The target is a putative N-glycosylase/DNA lyase from the Rhizobium/Agrobacterium group.

Target sequence: MSSVRERLERAVVTIYSDVEERAFSVPVATEERLLWKEFSCCVLSSQVPYPLAVAAADAIDREDVLLSDPSDETEERLVSILSAPLNVDGSFRRYRFPASRGRQLAAARIAISDHTGTLGNLLKTNQDPVSLRLWFVKNTLGMGPKQASMFLRNCGVSYDLAVLDRHVLEFMTRMGLCSDTQSSISTMPAYYKRETTLRYYANNLGAAVGLIDWAIWIVMRMFNKTETGSF

Starting nanobody, numbered sequentially along the chain: DVQLQASGGGSVQAGGSLRLSCVASQNISTAKLMGWYRQVPGSQRERVALIESSYSVAAGSVEGRFTISRDNAKNSIYLQMNNLKPEDSAVYYCRARFSSDYWGQGTQVTVSS

Backbone model:
Amino acid sequence: MSSVRERLERAVVTIYSDVEERAFSVPVATEERLLWKEFSCCVLSSQVPYPLAVAAADAIDREDVLLSDPSDETEERLVSILSAPLNVDGSFRRYRFPASRGRQLAAARIAISDHTGTLGNLLKTNQDPVSLRLWFVKNTLGMGPKQASMFLRNCGVSYDLAVLDRHVLEFMTRMGLCSDTQSSISTMPAYYKRETTLRYYANNLGAAVGLIDWAIWIVMRMFNKTETGSF
Amino acid sequence: DVQLQASGGGSVQAGGSLRLSCVASQNISTAKLMGWYRQVPGSQRERVALIESSYSVAAGSVEGRFTISRDNAKNSIYLQMNNLKPEDSAVYYCRARFSSDYWGQGTQVTVSS
Repeated sequence: MSSVRERLERAVVTIYSDVEERAFSVPVATEERLLWKEFSCCVLSSQVPYPLAVAAADAIDREDVLLSDPSDETEERLVSILSAPLNVDGSFRRYRFPASRGRQLAAARIAISDHTGTLGNLLKTNQDPVSLRLWFVKNTLGMGPKQASMFLRNCGVSYDLAVLDRHVLEFMTRMGLCSDTQSSISTMPAYYKRETTLRYYANNLGAAVGLIDWAIWIVMRMFNKTETGSF
Repeated sequence: DVQLQASGGGSVQAGGSLRLSCVASQNISTAKLMGWYRQVPGSQRERVALIESSYSVAAGSVEGRFTISRDNAKNSIYLQMNNLKPEDSAVYYCRARFSSDYWGQGTQVTVSS
């Protein structure tokens, strides 16, 4: 009889092929609208169920707020949009942190404007992925290590960064790759250490770390059944 | 369109080495994900190795005998295959993601015992 560990690993290896195919078929995002939509989704997903974060990012995108020149009204517009009911799969829900996230996105828009002008320009600077992630973590307060890693992966910029979400961290504990059960890691030194452990595991399976963590996330959501809708 | 030209296959005795090459028709510095795959007739393609800009990984099935590398100046990726075994016999394909997903035409590797 196969152990739970063995069954989970087999599922991850099986799903990995599908994740790899998606990575080859999805173009690298270069259009500023798509970059801001993904960026805002990553910021909005902090401590919020992913479907609600997507709905919030979509609402902001429809109003063109992040594509417009920043002004004294940018934060108020973002907070107003985030405070209104959002349609999530046919049900209306309220975003949990409209004031803080509106402030974070407004600040991020200004930081990008003052630095490279656009997200597209920043991503073209030919920096290595770790340096790009660090820039986002240091200069955009709503963008922790996980969110920055997810942004760069989802835009197709790099698959050498791990997205260490609670499902991935739970998998690592179940596989004996770490000894504690953490739901998040917020400092870069601790994030690097855990990412290095996962990268070693991925290398032994012949997989890219940024793609195998995606496969792990899918498998663990299915294993835990209905947990993804509860964030 | 991008064209990928795979070469360097051939026949070799078990324990031997081969180096496969894949030349792209455009600058590979814009390709974020590239790799080598292999296929035996009647089977699905199997991933052999992947490479990003500074990161690479090879499949567990090749057990550290193969190394993928890239040379942006020559618009090429390579697969160094050492200690070849008869089960490594296959058609080897390179793959690259630019704006779209592209495959090379393949190069035959035959390892005799």

Every structure and every effect on binding described here comes from computational prediction, and none has been measured.

## Candidate 1: K32N

K32N, in CDR1, is predicted to bind much more tightly than the starting design. The lysine rests against target V28, whereas the asparagine hydrogen-bonds to the backbone of target G156 and V157. A short amide probably suits this loop because it can satisfy exposed main-chain groups with little loss of flexibility. This becomes the template, the best design so far, on which the next candidate is built and against which it is judged.

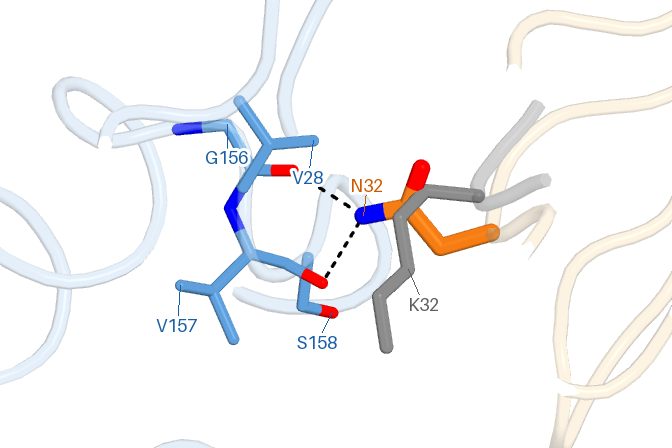
K32N beside target V28, G156, V157 and S158, with the old side chain in gray, the new one in orange and target residues in blue. These views use one predicted model apiece and draw its polar contacts as dashes; some don't hold up in repeat predictions, and the text doesn't count them.

## Candidate 2: E52S + D101N

With E52S + D101N, predicted binding is much weaker. In CDR2, E52 hydrogen-bonds to target S158 and the backbone of Y159 and D160, while serine bonds only to D160. In CDR3, N101 keeps the aspartate's contact with target F24. The lost glutamate network is the likelier cause, though the two mutations are not separated here.

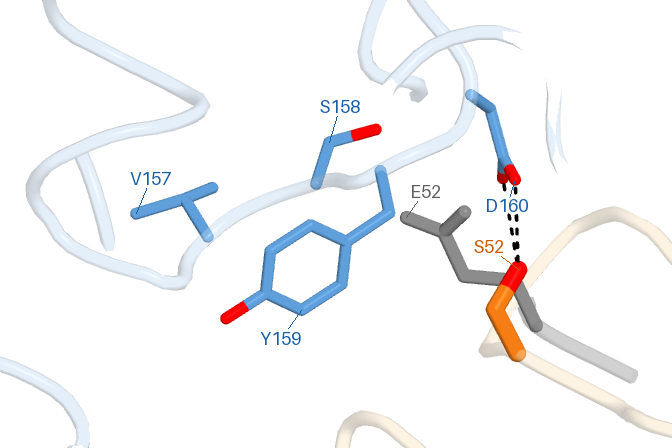
E52S with target V157, S158, Y159 and D160.

## Candidate 3: V57F + D101G

The calculation disfavors V57F + D101G. In CDR2, phenylalanine keeps the valine's contacts with target G206 and A207 and adds N203 and A208. Glycine at 101 trades packing against target F24 for a backbone hydrogen bond to it. Binder L33 and Y55 lose touch with target A23 and A208, respectively, so the new contacts may come at the expense of existing ones.

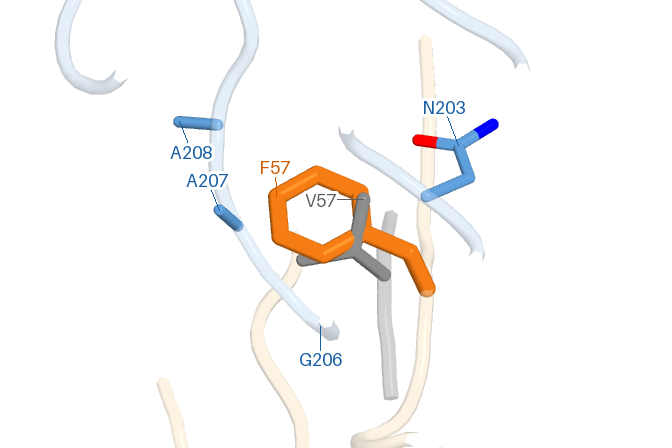
V57F with target N203, G206, A207 and A208.

## Candidate 4: E52L

E52L is predicted to bind more weakly. Leucine lies against target Y159 and A208, but its side chain cannot replace the glutamate's hydrogen bonds to the S158 to D160 stretch. Binder R47, in the framework, also loses its salt bridge to target E20. Hydrophobic contact appears to be a poor substitute for a carboxylate here.

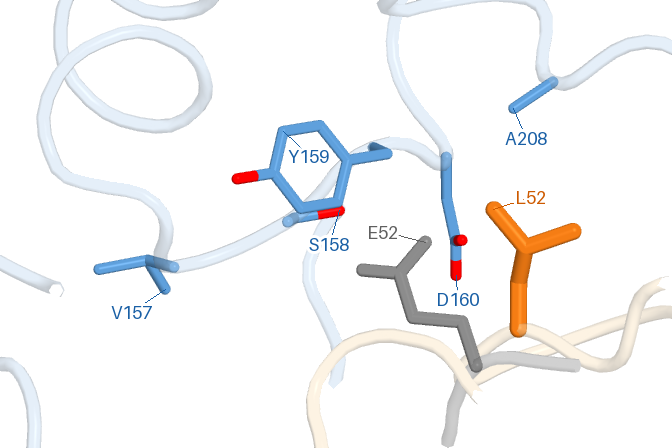
E52L with target V157 to D160 and A208.

## Candidate 5: L33A + Y55H

L33A + Y55H is predicted to be strongly deleterious. In the template, L33 of CDR1 touches target A23, F24 and Y159, and Y55 of CDR2 touches target D160 and A208. The candidate cannot be placed reliably on the target, so there are no new contacts to interpret. Shrinking both side chains plausibly removes too much packing.

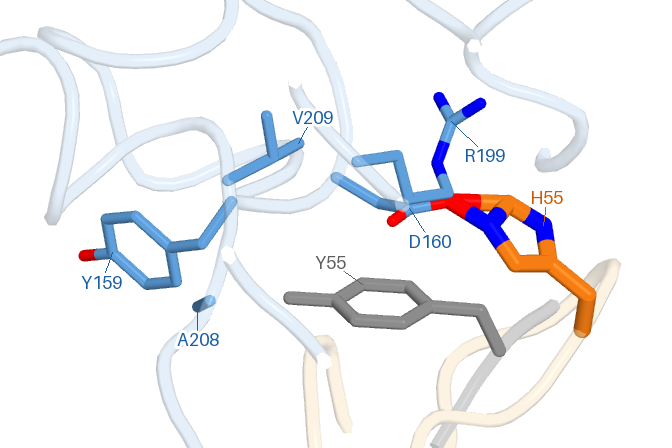
Y55H with target Y159, D160, R199, A208 and V209.

## Candidate 6: S56T + A96W

S56T + A96W is favored by the calculation and becomes the template. S56 in CDR2 only grazes target N203, as A96 in CDR3 does target F24, and neither replacement makes a consistent target contact. Binder L33 also loses target A23, and binder Y37 loses its hydrogen bond to target E20. The contacts do not explain the gain.

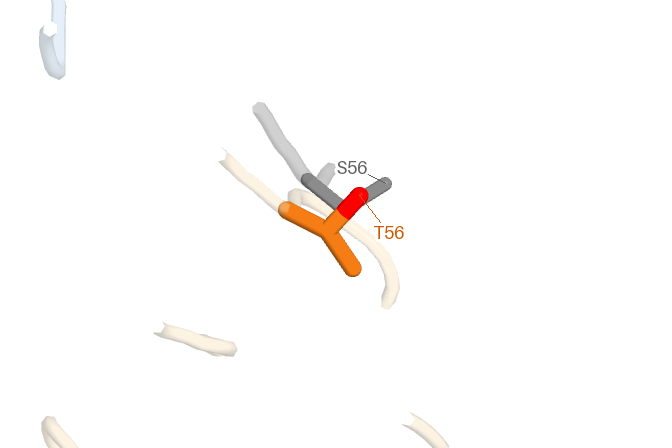
S56T, with no target residue near enough to draw.

## Candidate 7: E52L

On the updated template, E52L makes predicted binding much weaker. Hydrogen bonds to target S158 and the Y159 backbone give way to a contact with A208. The nanobody shifts, and its Y55 loses both packing against target D160 and a hydrogen bond to N203. Leucine is now disfavored in two backgrounds, suggesting that E52 helps hold CDR2 in place.

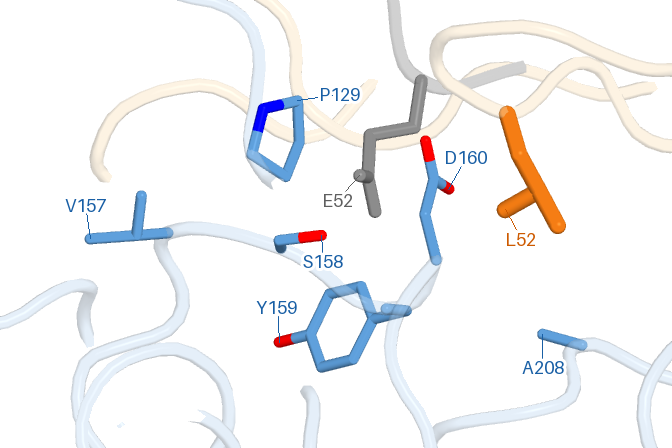
E52L with target P129, V157 to D160 and A208.

## Candidate 8: F98Q

F98Q, in CDR3, is far inferior by the score. Both residues make the same main-chain hydrogen bond with target V28, so the contacts leave the drop unexplained. The aromatic ring might support the shape of CDR3, but that is conjecture.

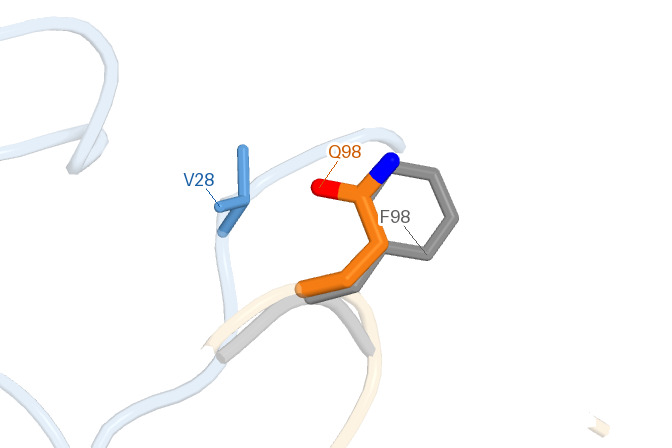
F98Q next to target V28.

## Candidate 9: A58Y + D101N

The calculation strongly disfavors A58Y + D101N. Position 58 in CDR2 only brushes target G206 with either side chain. N101 loses the aspartate's contact with target F24, although binder F98 gains one with target V28. Both candidates containing D101N fare badly, but each has a second mutation that could be responsible.

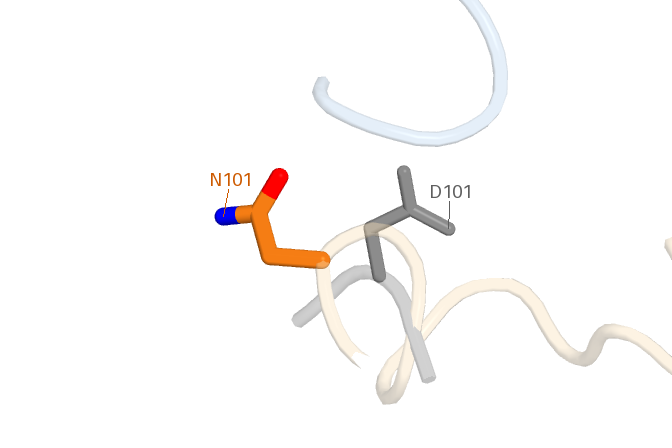
D101N, with the old binder laid onto the new pose and no target residue near enough to draw.

## Candidate 10: F98E + D101F

Predicted binding is much weaker for F98E + D101F. E98 loses the backbone hydrogen bond with target V28 and scarcely reaches it. F101 might seem a natural partner for target F24, yet it makes no lasting target contact. New contacts from binder Y37 and R47 to the target's Y16 to F24 helix apparently do not make up for the looser CDR3.

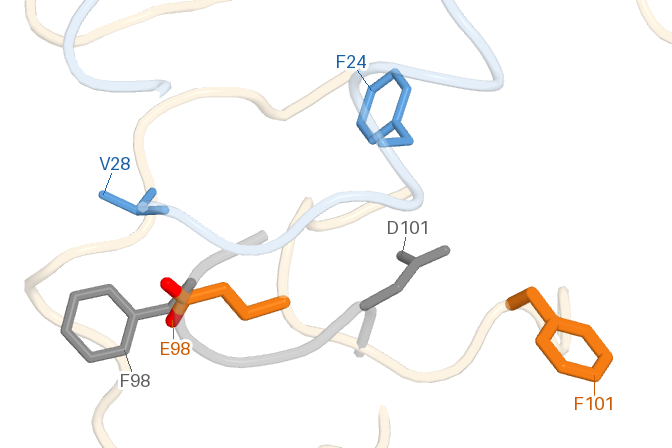
F98E + D101F with target F24 and V28.

## Candidate 11: R95N + D101F

R95N + D101F is predicted to bind far more weakly. R95 in CDR3 forms a salt bridge with target E21 and lies against F24, and asparagine does neither. The nanobody moves, with F101 meeting target K124 instead of F24 and binder R47 losing its hydrogen bond to target G206. The original pair may help set the binding orientation.

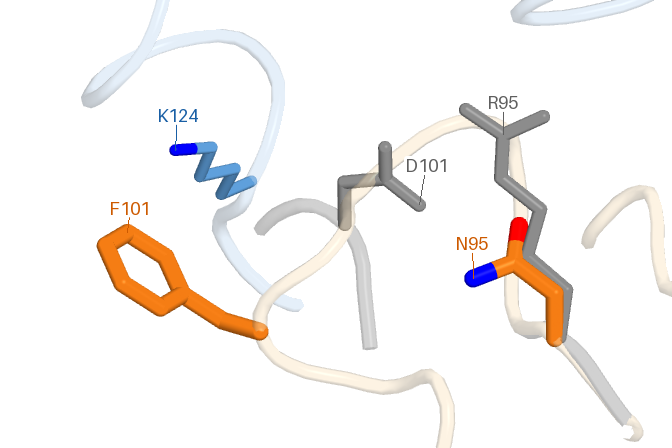
R95N + D101F with target K124, the old binder laid onto the new pose.

## Candidate 12: A31V + W96A

A31V + W96A is predicted to be beneficial. In CDR1, A31 skims target G156 and V157, while valine has no consistent contact. The restored A96 lightly touches target F24. Binder L33 regains target A23, and binder R97 loses target V28. These small changes offer no clear explanation, and neither mutation can be credited alone. The template now carries A31V + K32N + S56T.

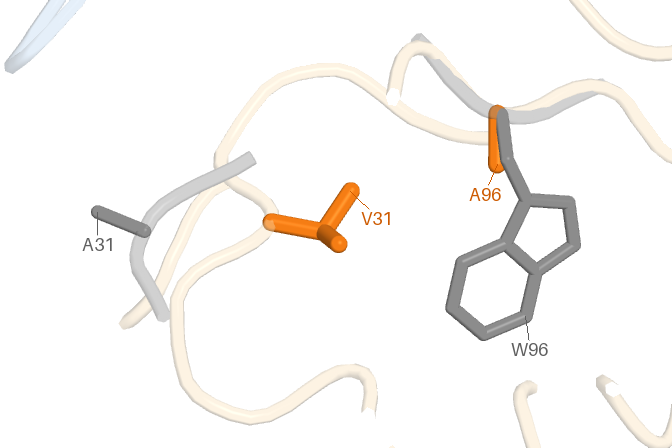
A31V + W96A, with the old binder laid onto the new pose and no target residue near enough to draw.

## Candidate 13: N32I + L33V

By the score, N32I + L33V is far inferior. Isoleucine touches target V28 and G156 but cannot make the amide's hydrogen bonds to the G156 and V157 backbone. The shorter V33 keeps target F24 and Y159 but loses A23, and binder R97 loses its bond to target G156. This fits a need for hydrogen bonding at position 32, though L33V may contribute.

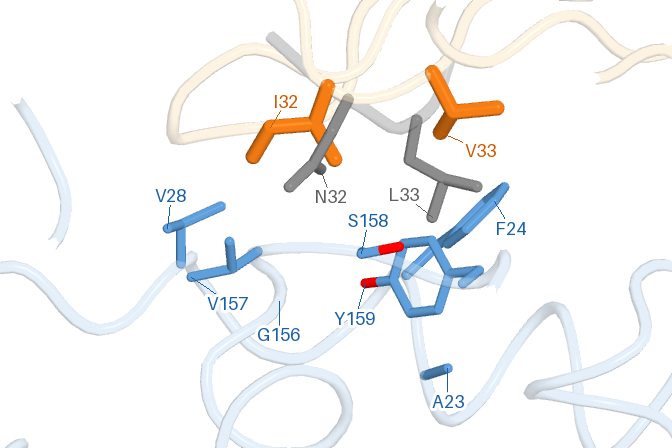
N32I + L33V with target A23, F24, V28 and G156 to Y159.

## Candidate 14: L50Q + R97K

L50Q + R97K gives much weaker predicted binding. In CDR2, glutamine replaces the leucine's packing against target E20 and F24 with hydrogen bonds to Y16 and E20. In CDR3, lysine keeps the arginine's bonds to target Y159 and the A23 and V26 backbone, but misses G156. A single amine probably cannot span as many acceptors as a guanidinium group, and uncovering F24 may add to the cost.

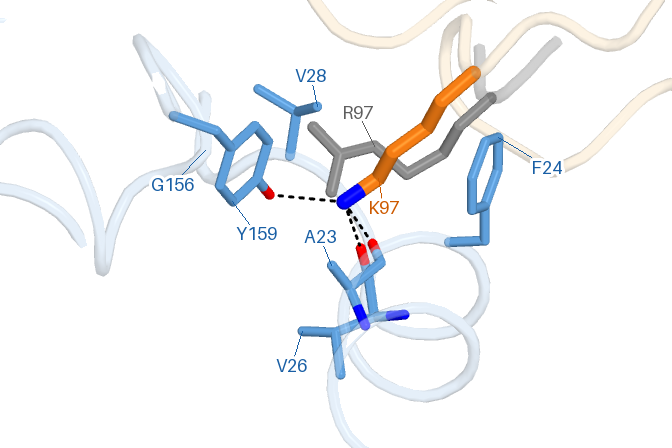
R97K with target A23, F24, V26, V28, G156 and Y159.

## Candidate 15: R95G + D101A

R95G + D101A is predicted to be deleterious. Glycine gives up the salt bridge to target E21 and most contact with F24. A101 still touches F24, and binder W103 joins it there. That retained packing may be why the penalty is smaller than for R95N + D101F, although the templates differ.

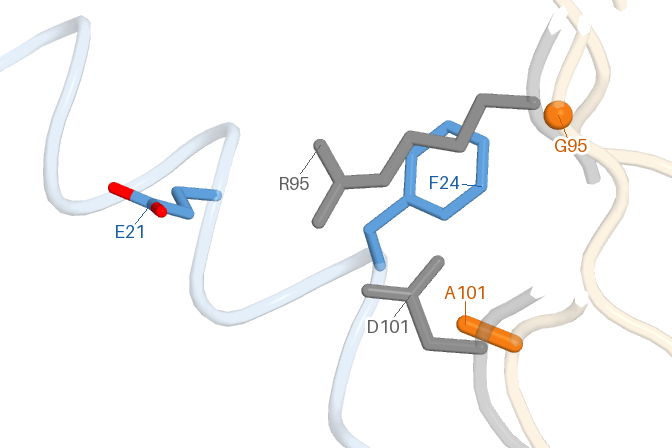
R95G + D101A with target E21 and F24.

## Candidate 16: E52Y + R95E

E52Y + R95E is heavily disfavored by the calculation, and no trustworthy binding arrangement emerges. Judging from the template, tyrosine removes the carboxylate that bonds to target S158 and Y159, while R95E puts a negative charge opposite target E21. Either could disrupt the interface.

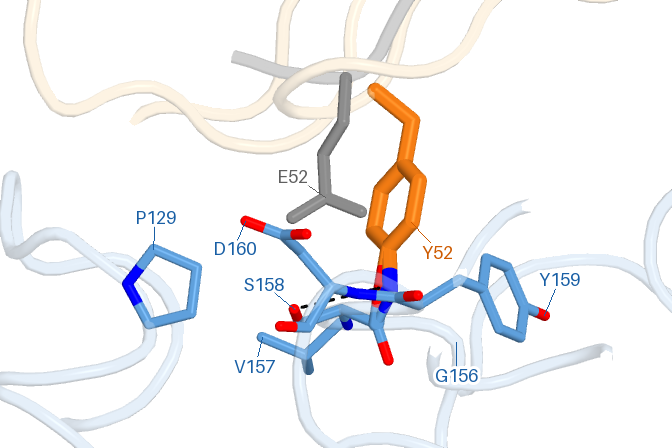
E52Y with target P129 and G156 to D160.

## Candidate 17: R95H + R97L

For R95H + R97L, predicted binding is far weaker, and the nanobody's placement is uncertain. Histidine is shorter than arginine and mostly neutral, so it is unlikely to keep the salt bridge to target E21. The leucine side chain can make none of R97's hydrogen bonds to target A23, V26, G156 and Y159.

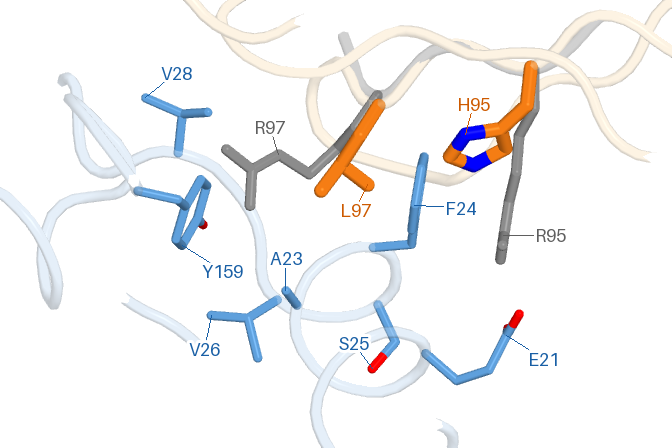
R95H + R97L laid onto the earlier design's pose, with target E21, A23 to V26, V28 and Y159.

## What this target wants from a binder

The best design overall is candidate 12, which differs from the start by A31V + K32N + S56T. It has a confidently modelled interface and is predicted to bind much more tightly than the starting nanobody.

Final sequence: DVQLQASGGGSVQAGGSLRLSCVASQNISTVNLMGWYRQVPGSQRERVALIESSYTVAAGSVEGRFTISRDNAKNSIYLQMNNLKPEDSAVYYCRARFSSDYWGQGTQVTVSS

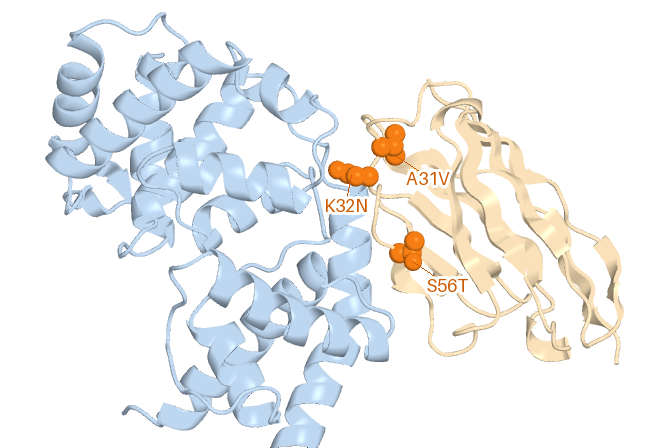
The final complex, with the target in pale blue, the binder in pale orange and side chains that differ from the start as orange spheres.

The predictions favor polar side chains that hydrogen-bond to the backbone of the target's G156 to Y159 loop: asparagine at binder position 32, glutamate at 52 and arginine at 97, which also bridges to target A23 and V26. The evidence is cleanest for N32 and E52, since both positions are tested by single mutations.

Along the target helix, the favored design pairs binder R47 with target E20 and binder R95 with target E21. Target F24 is surrounded by binder L33, L50, R95, R97 and D101, with the leucines supplying hydrophobic cover. In CDR2, the aromatic Y55 and compact V57 meet the surface around target A208. Support for these choices comes from modelled contacts and paired mutations, and R47 itself is never varied. Phenylalanine is preferred to glutamine at binder position 98, while V31 and T56 are carried along without a clear interface role.

The calculations argue against replacing the backbone-binding polar groups with hydrophobic ones, removing or reversing the charge at binder position 95, and trimming the packing around target F24. Extra contact alone is a poor guide, as the candidate with F57 reaches more of the target from that position and is still predicted to bind more weakly.